# Editing a nanobody against an iron-sulfur cluster assembly protein

The target is a bacterial iron-sulfur cluster assembly accessory protein. Its binding site combines a helix, the loop after it, and strands bearing both hydrophobic and charged side chains. The binder is a nanobody. All structures and effects described here come from computation, with no experiment behind them.

Target sequence: MPVTLTETAASEVKRILGEQSVPDGTVLRVGVKGGGCSGFSYDLNFDSETSEKDRVTDFFGVKLAIEKKFDPYLDGTVIDFVTNDLGQRGFKFTNPNVVKSCGCGSSFSV

Starting nanobody: DVQLVESGGGLVQPGGSLRLSCAASESISGLPLLAWYRQGPGEQRELVAVIWRDGSTNYADSVKGRFTISRDNAKNMVYLLMSNLRPEDTAVYYCNRDIGGPWGQGTQVTVSS

This is the structural model for those sequences.
């Protein structure tokens, strides 16, 4: 199962970019990095470049790029934009591969 | 994770200038981008300026010609030079590379006569 971006999350990405004169081909990059309380954490960045190492998929007008090497970590992950229990708005990753997650929701282990 | 700490905010008159600083806890030279965001009273956070790995930059239309983003990889610093400031620039400014969070405390800029 691929990684998906909800309509709500895509709308927030487009709002953040606004009417900026960003380069054509600007993507939202999702990745995995070491660190955090559970050993791994998500990386959610803009990038102006992609390569053949990337899988690029369009969701509601947002190009989502994932380096193929991260497929085992991210397969089936849903990226949403929500208000948490503390009233804070943010991106939320729901990842079926997670064995253990930090209370903040930004770190995981597999 | 790279920790980013913003500083340099303050109270300034319209037409004035400030330079904001963002200190990184680790090397920034490999990051695809670094950016400044801002959140005004009652507003949602918006992207202000981006500096890409290759040194190219992009700006929100509202700040073009007045703001300059730059980076110093040797010092792990990102800067936002703000000139000709307007009351509409009043906001908390954030430096970030990862829009998924977490966000820092930011640095308050207040433009008021």
């Amino acid at each position: 199962m691929p990684v998906t971006l909800t309509e709500t999350a895509a709308s927030e990405v487009k709002r953040i970019l606004g009417e900026q004169s960003v380069p054509d081909g600007t993507v939202l990059r999702v990745g995995v990095k070491g660190g955090g309380c559970s050993g791994f954490s998500y990386d959610l960045n803009f990038d102006s470049e992609t390569s053949e190492k990337d899988r690029v998929t369009d969701f509601f007008g947002v190009k989502l790029a994932i380096e193929k090497k991260f497929d085992p970590y991210l397969d089936g992950t849903v990226i949403d934009f929500v208000t948490n229990d503390l009233g804070q708005r943010g991106f939320k990753f729901t990842n079926p591969n997670v064995v253990k997650s930090c209370g903040c929701g930004s770190s995981f282990s597999v | 994770d790279v920790q980013l700490v913003e500083s340099g905010g303050g109270l300034v008159q319209p037409g004035g200038s400030l330079r904001l600083s963002c200190a990184a806890s680790e090397s920034i030279s490999g990051l695809p981008l670094l950016a400044w965001y801002r959140q005004g009273p009652g507003e949602q956070r918006e992207l202000v300026a981006v500096i890409w790995r290759d040194g190219s930059t992009n700006y929100a239309d509202s700040v073009k010609g007045r703001f300059t983003i730059s980076r110093d990889n040797a010092k792990n610093m990102v800067y936002l030079l703000m000139s000709n400031l307007r009351p509409e620039d009043t906001a908390v400014y954030y430096c970030n590379r990862d829009i998924g969070g977490p966000w820092g405390q930011g640095t308050q800029v207040t433009v008021s006569s």

Numbering runs sequentially along each chain, not by an antibody scheme, and edited positions are always the binder's. Each mutant is compared with the working design, the best so far.

## The hydrophobic patch and the loop after the helix

The first mutant, P to L at position 32 with I to M at 99, is computed to be strongly unfavorable. Binder P32 in CDR1 only grazes the target, but I99 in CDR3 nestles against target L28, L44, F46 and F91. Flexible methionine may fit this patch less well than branched isoleucine. The mutant has no reliable pose, so its new contacts are unknown.

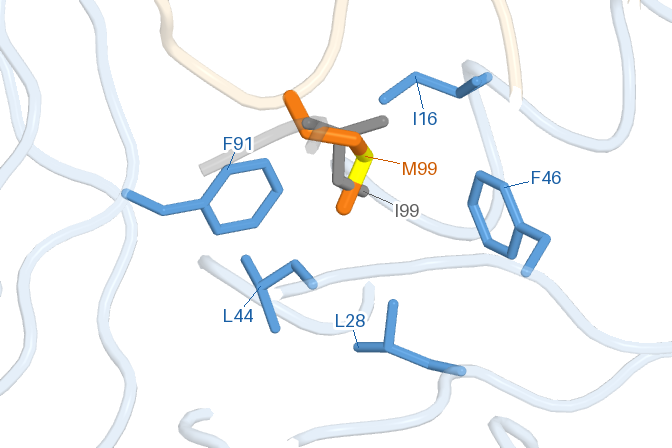
I to M at 99 among target L28, L44, F46 and F91, with the old side chain gray, the new one orange and target residues blue. The close-ups each come from a single predicted structure, whose polar contacts are dashed; a bond that most other predictions lack is treated as absent in the text.

In CDR2, W to R at 52 with N to Q at 58 is also computed to be highly unfavorable. Binder W52 lies against target P23 and F46 through S48, while N58 hydrogen bonds to the target's S21 backbone. The mutant cannot be placed with confidence; arginine may replace the broad ring poorly, and glutamine may overreach.

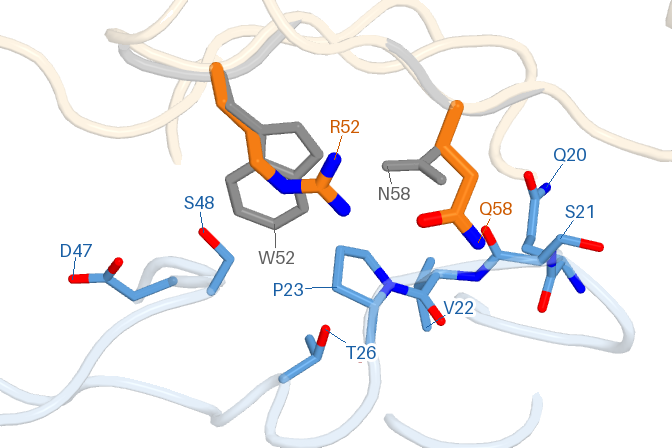
W to R at 52 and N to Q at 58, overlaid on the earlier pose near target S21, P23 and D47.

## The central strand and its surroundings

Pairing Y to N at 59 with R to N at 97 gives a large unfavorable change in the computation. Binder Y59 in CDR2 hardly meets the target, whereas R97 in CDR3 forms a salt bridge with target D43. Neutral asparagine cannot keep that bridge, which may be why no dependable pose emerges.

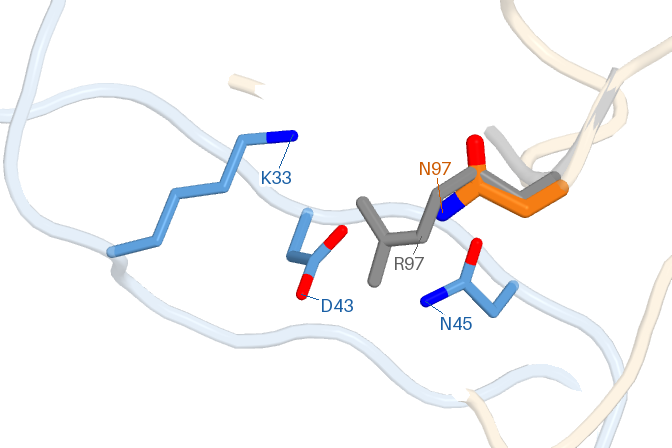
R to N at 97, overlaid on the earlier pose beside target K33, D43 and N45.

L to R at 33 with I to V at 99 is computed to be very unfavorable. Binder L33 in CDR1 rests on target N45 and F46. The pose becomes uncertain, perhaps because the edits bring a charge to that contact and leave the hydrophobic patch underfilled.

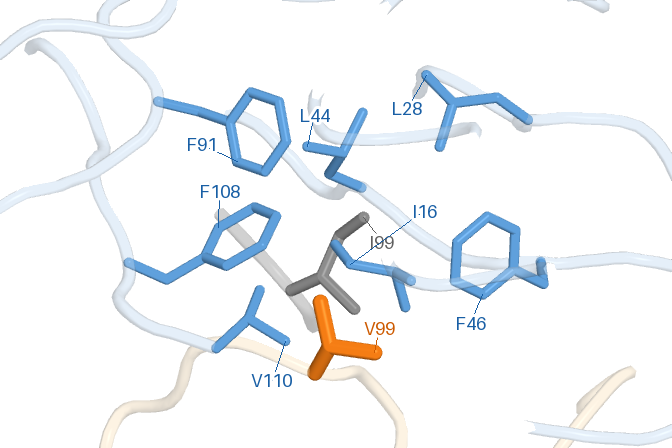
I to V at 99 among target I16, L28, L44, F46 and F91.

For R to Q at 97 with D to R at 98, the computed effect is unfavorable, though less severely. Binder R97 and D98 pair with target D43 and K33, respectively. The edits remove one complementary charge and reverse the other, a plausible cost, although the resulting pose is too uncertain to confirm it.

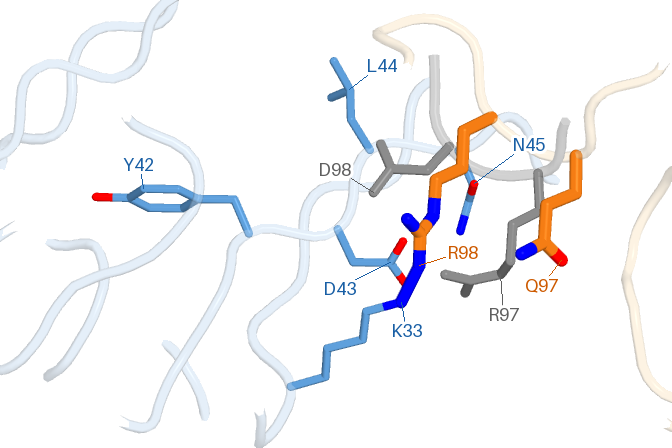
R to Q at 97 and D to R at 98 near target K33 and D43.

D to G at 98 with I to S at 99 is computed to be sharply unfavorable. Both original residues hydrogen bond to the target's L44 backbone and pack against that residue. Shrinking them probably empties the interface and loosens CDR3, and no trustworthy pose is found.

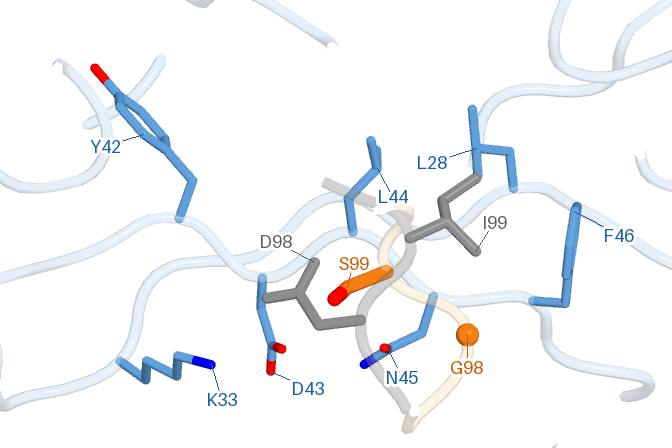
D to G at 98 and I to S at 99, overlaid on the earlier pose by target K33, L44 and F46.

The computation rates N to L at 58 with G to Y at 100 as strongly unfavorable. Leucine has no polar group to bond with the target's S21 backbone. Binder G100 in CDR3 just brushes target L44 and F91, where tyrosine may not fit. Without a credible pose, either edit could be responsible.

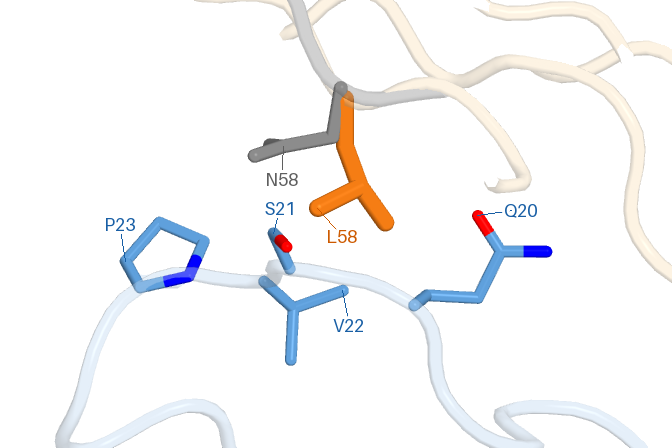
N to L at 58, overlaid on the earlier pose beside target Q20 through P23.

Next, D to Q at 98 with I to W at 99 is computed to be deeply unfavorable. Glutamine gives up the salt bridge to target K33, and tryptophan may be too bulky for the space between target L28, F46 and F91. The binder's placement is again unresolved.

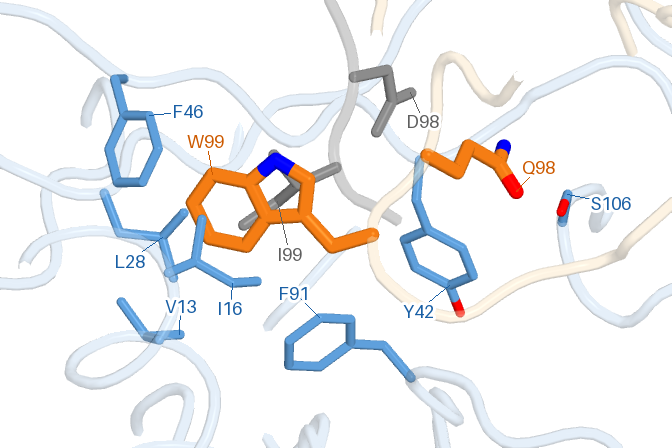
D to Q at 98 and I to W at 99 with target L28, Y42, F46 and F91.

N to D at 58 with D to N at 98 comes out as highly unfavorable in the computation. Aspartate lacks the hydrogen bond donor that binder N58 can offer the target's S21 backbone, while asparagine drops the charge facing target K33. No firm pose is available to separate these effects.

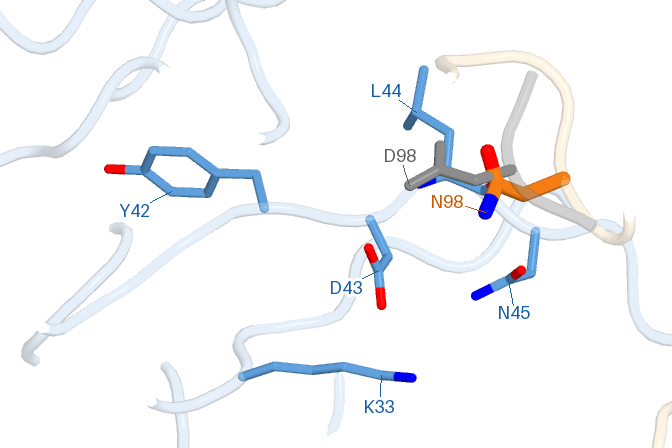
D to N at 98 beside target K33, D43 and L44.

With W to L at 52 and G to M at 100, the computed result is very unfavorable. Leucine probably covers less of the surface around target P23 and F46, and methionine adds bulk beside target L44. This mutant also lacks a convincing pose.

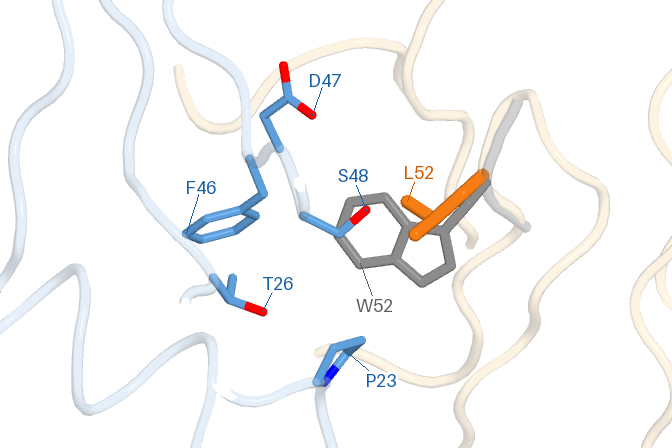
W to L at 52, overlaid on the earlier pose near target P23, F46 and S48.

L to W at 33 with I to E at 99 is computed to be unfavorable by a wide margin. Tryptophan enlarges the side chain facing target N45 and F46, and glutamate aims a charge at the hydrophobic patch. Burying that charge would be costly, but the new contacts cannot be modelled reliably.

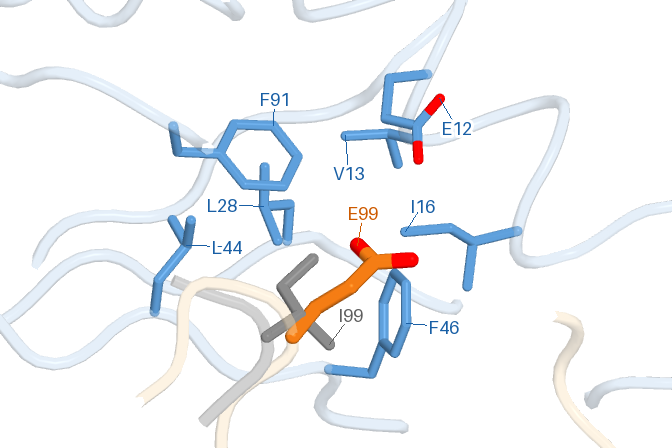
I to E at 99 among target L28, L44, F46 and F91.

D to N at 98 with G to S at 100 is computed to be favorable, and this mutant becomes the working design. Binder N98 loses the salt bridge to target K33 and the bond to the L44 backbone, but packs against target D43 and N45 without the former like-charge repulsion. Binder S100 now bonds to that backbone and touches target D43, L44 and F91. The same edit at 98 fared badly alongside aspartate at 58, so its partner evidently matters.

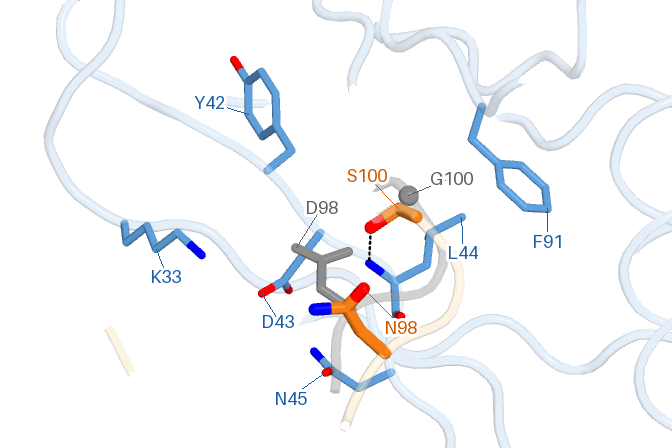
D to N at 98 and G to S at 100 with target K33, D43, L44 and F91.

## The strand backbone and the acidic rim

P to R at 32 with S to N at 100 is computed to be roughly neutral, and neither edit is kept. Binder N100 hydrogen bonds to the backbone of target Y42 as well as L44. Binder R32 gains a salt bridge to target D47 but sits near the like-charged target R29. Meanwhile, binder R53 loses its bridge to target E49, and N58 its bond to target S21. The gains and losses may cancel.

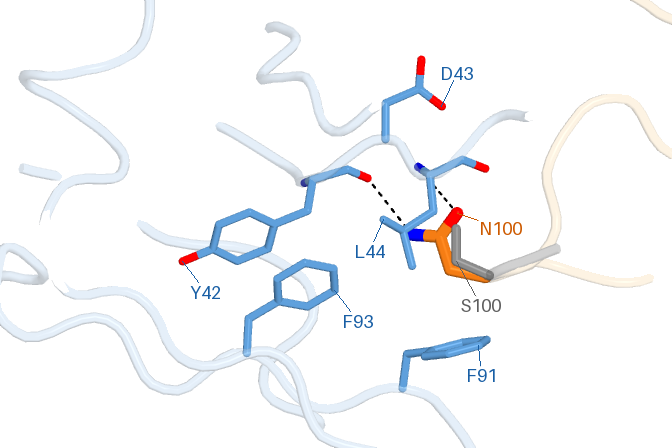
S to N at 100 beside target Y42, L44 and F91.

Combining P to R at 32 with N to D at 58 is strongly unfavorable by computation. Binder R32 bridges to target D47 and E67, still close to target R29. Binder D58 touches target S21 and V22 without the backbone hydrogen bond, W52 leaves target P23, and R53 loses target E49. Both mutants with aspartate at 58 fare poorly, which suggests it is a liability.

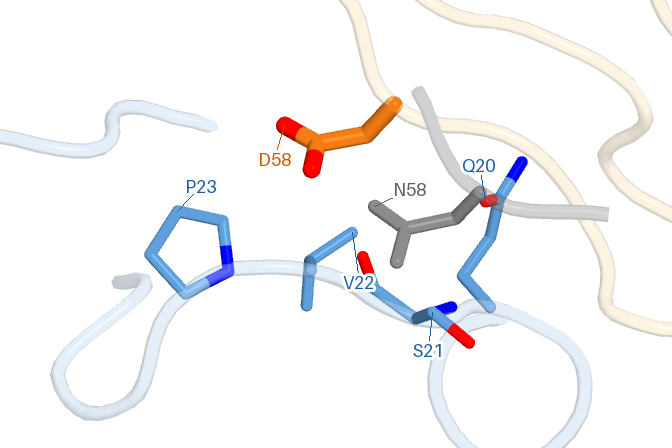
N to D at 58 near target Q20, S21 and V22.

R to Y at 53 with R to F at 97 is computed to be markedly unfavorable. These arginines, in CDR2 and CDR3, pair with target E49 and D43. Uncharged rings cannot replace those salt bridges, which may explain why the mutant finds no clear pose.

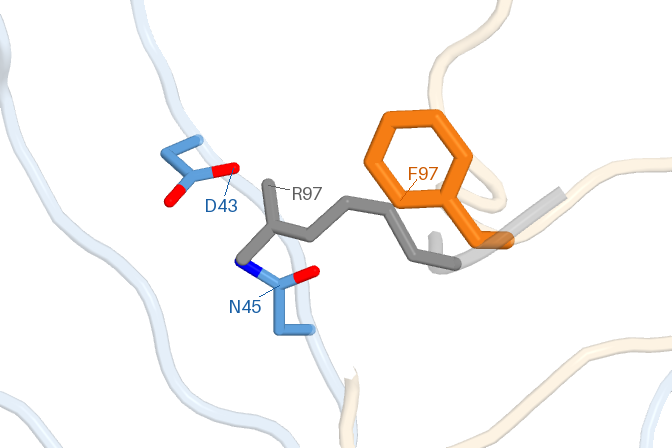
R to F at 97 beside target D43 and N45.

L to F at 33 with S to N at 100 is computed to be strongly favorable, and both edits enter the working design. Binder F33 contacts target N45 and F46, where leucine had come to touch only F46. Binder N100 again bonds to the backbone of target Y42 and L44. Elsewhere, binder R53 gains a salt bridge to target D47, and framework L47 reaches target L17. Since asparagine with arginine at 32 was neutral, phenylalanine may contribute much, but neither edit is tested alone.

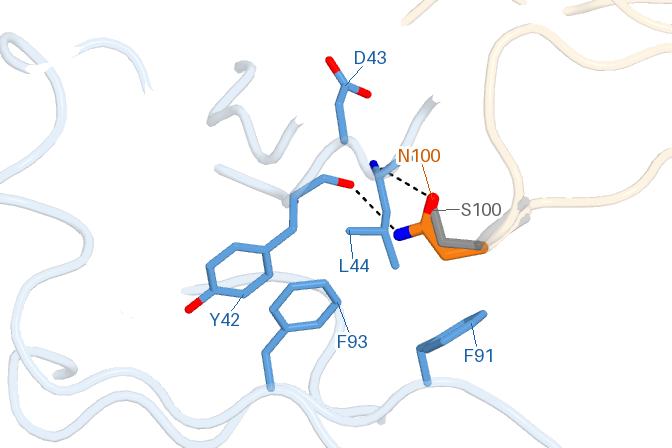
S to N at 100 with target Y42, D43, L44 and F91.

The computed effect of W to L at 52 with N to L at 100 is large and unfavorable. Binder L52 keeps target F46 and S48 but loses V22, P23 and D47. Binder L100 touches more of the target, including F93, yet forfeits the backbone hydrogen bonds. The framework also loses contacts with target R15 and L17. Added packing apparently cannot repay these losses.

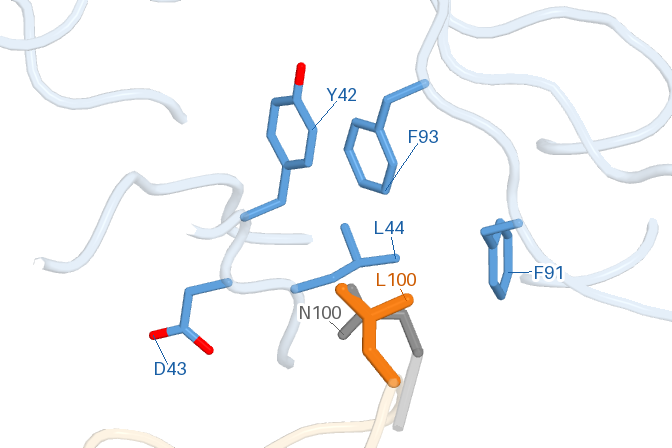
N to L at 100 among target Y42, L44, F91 and F93.

## The interface as a whole

The best design carries L to F at 33, D to N at 98 and G to N at 100. It is computed to be far more favorable than the start, with a confidently predicted interface.

Final nanobody: DVQLVESGGGLVQPGGSLRLSCAASESISGLPFLAWYRQGPGEQRELVAVIWRDGSTNYADSVKGRFTISRDNAKNMVYLLMSNLRPEDTAVYYCNRNINGPWGQGTQVTVSS

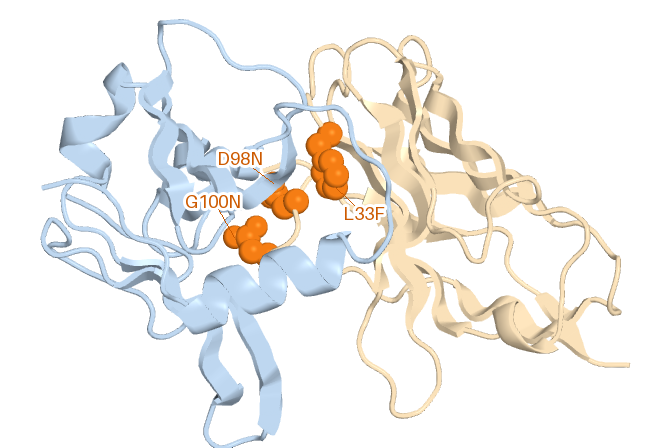
The final complex, with the target pale blue, the binder pale orange and the side chains that differ from the start as orange spheres.

Because the edits come in pairs, preferences at single positions remain inferences. The predictions favor a hydrophobic center: isoleucine at 99 against target I16, L28, L44, F46 and F91, with phenylalanine at 33 and tryptophan at 52 also covering F46. Around it they favor neutral polar side chains, with asparagine at 100 bonding to the target's Y42 and L44 backbone, at 98 to target D43, and at 58 to the target's S21 backbone. Arginines at 53 and 97 complement target D47, E49 and D43, while framework residues Q44, R45 and L47 hold the target's helix.

The predictions argue against replacing I99, giving up the ring at 52, putting aspartate at 58, removing the positive charge at 97, or placing a large hydrophobic side chain at 100, where the target's backbone offers hydrogen bonds.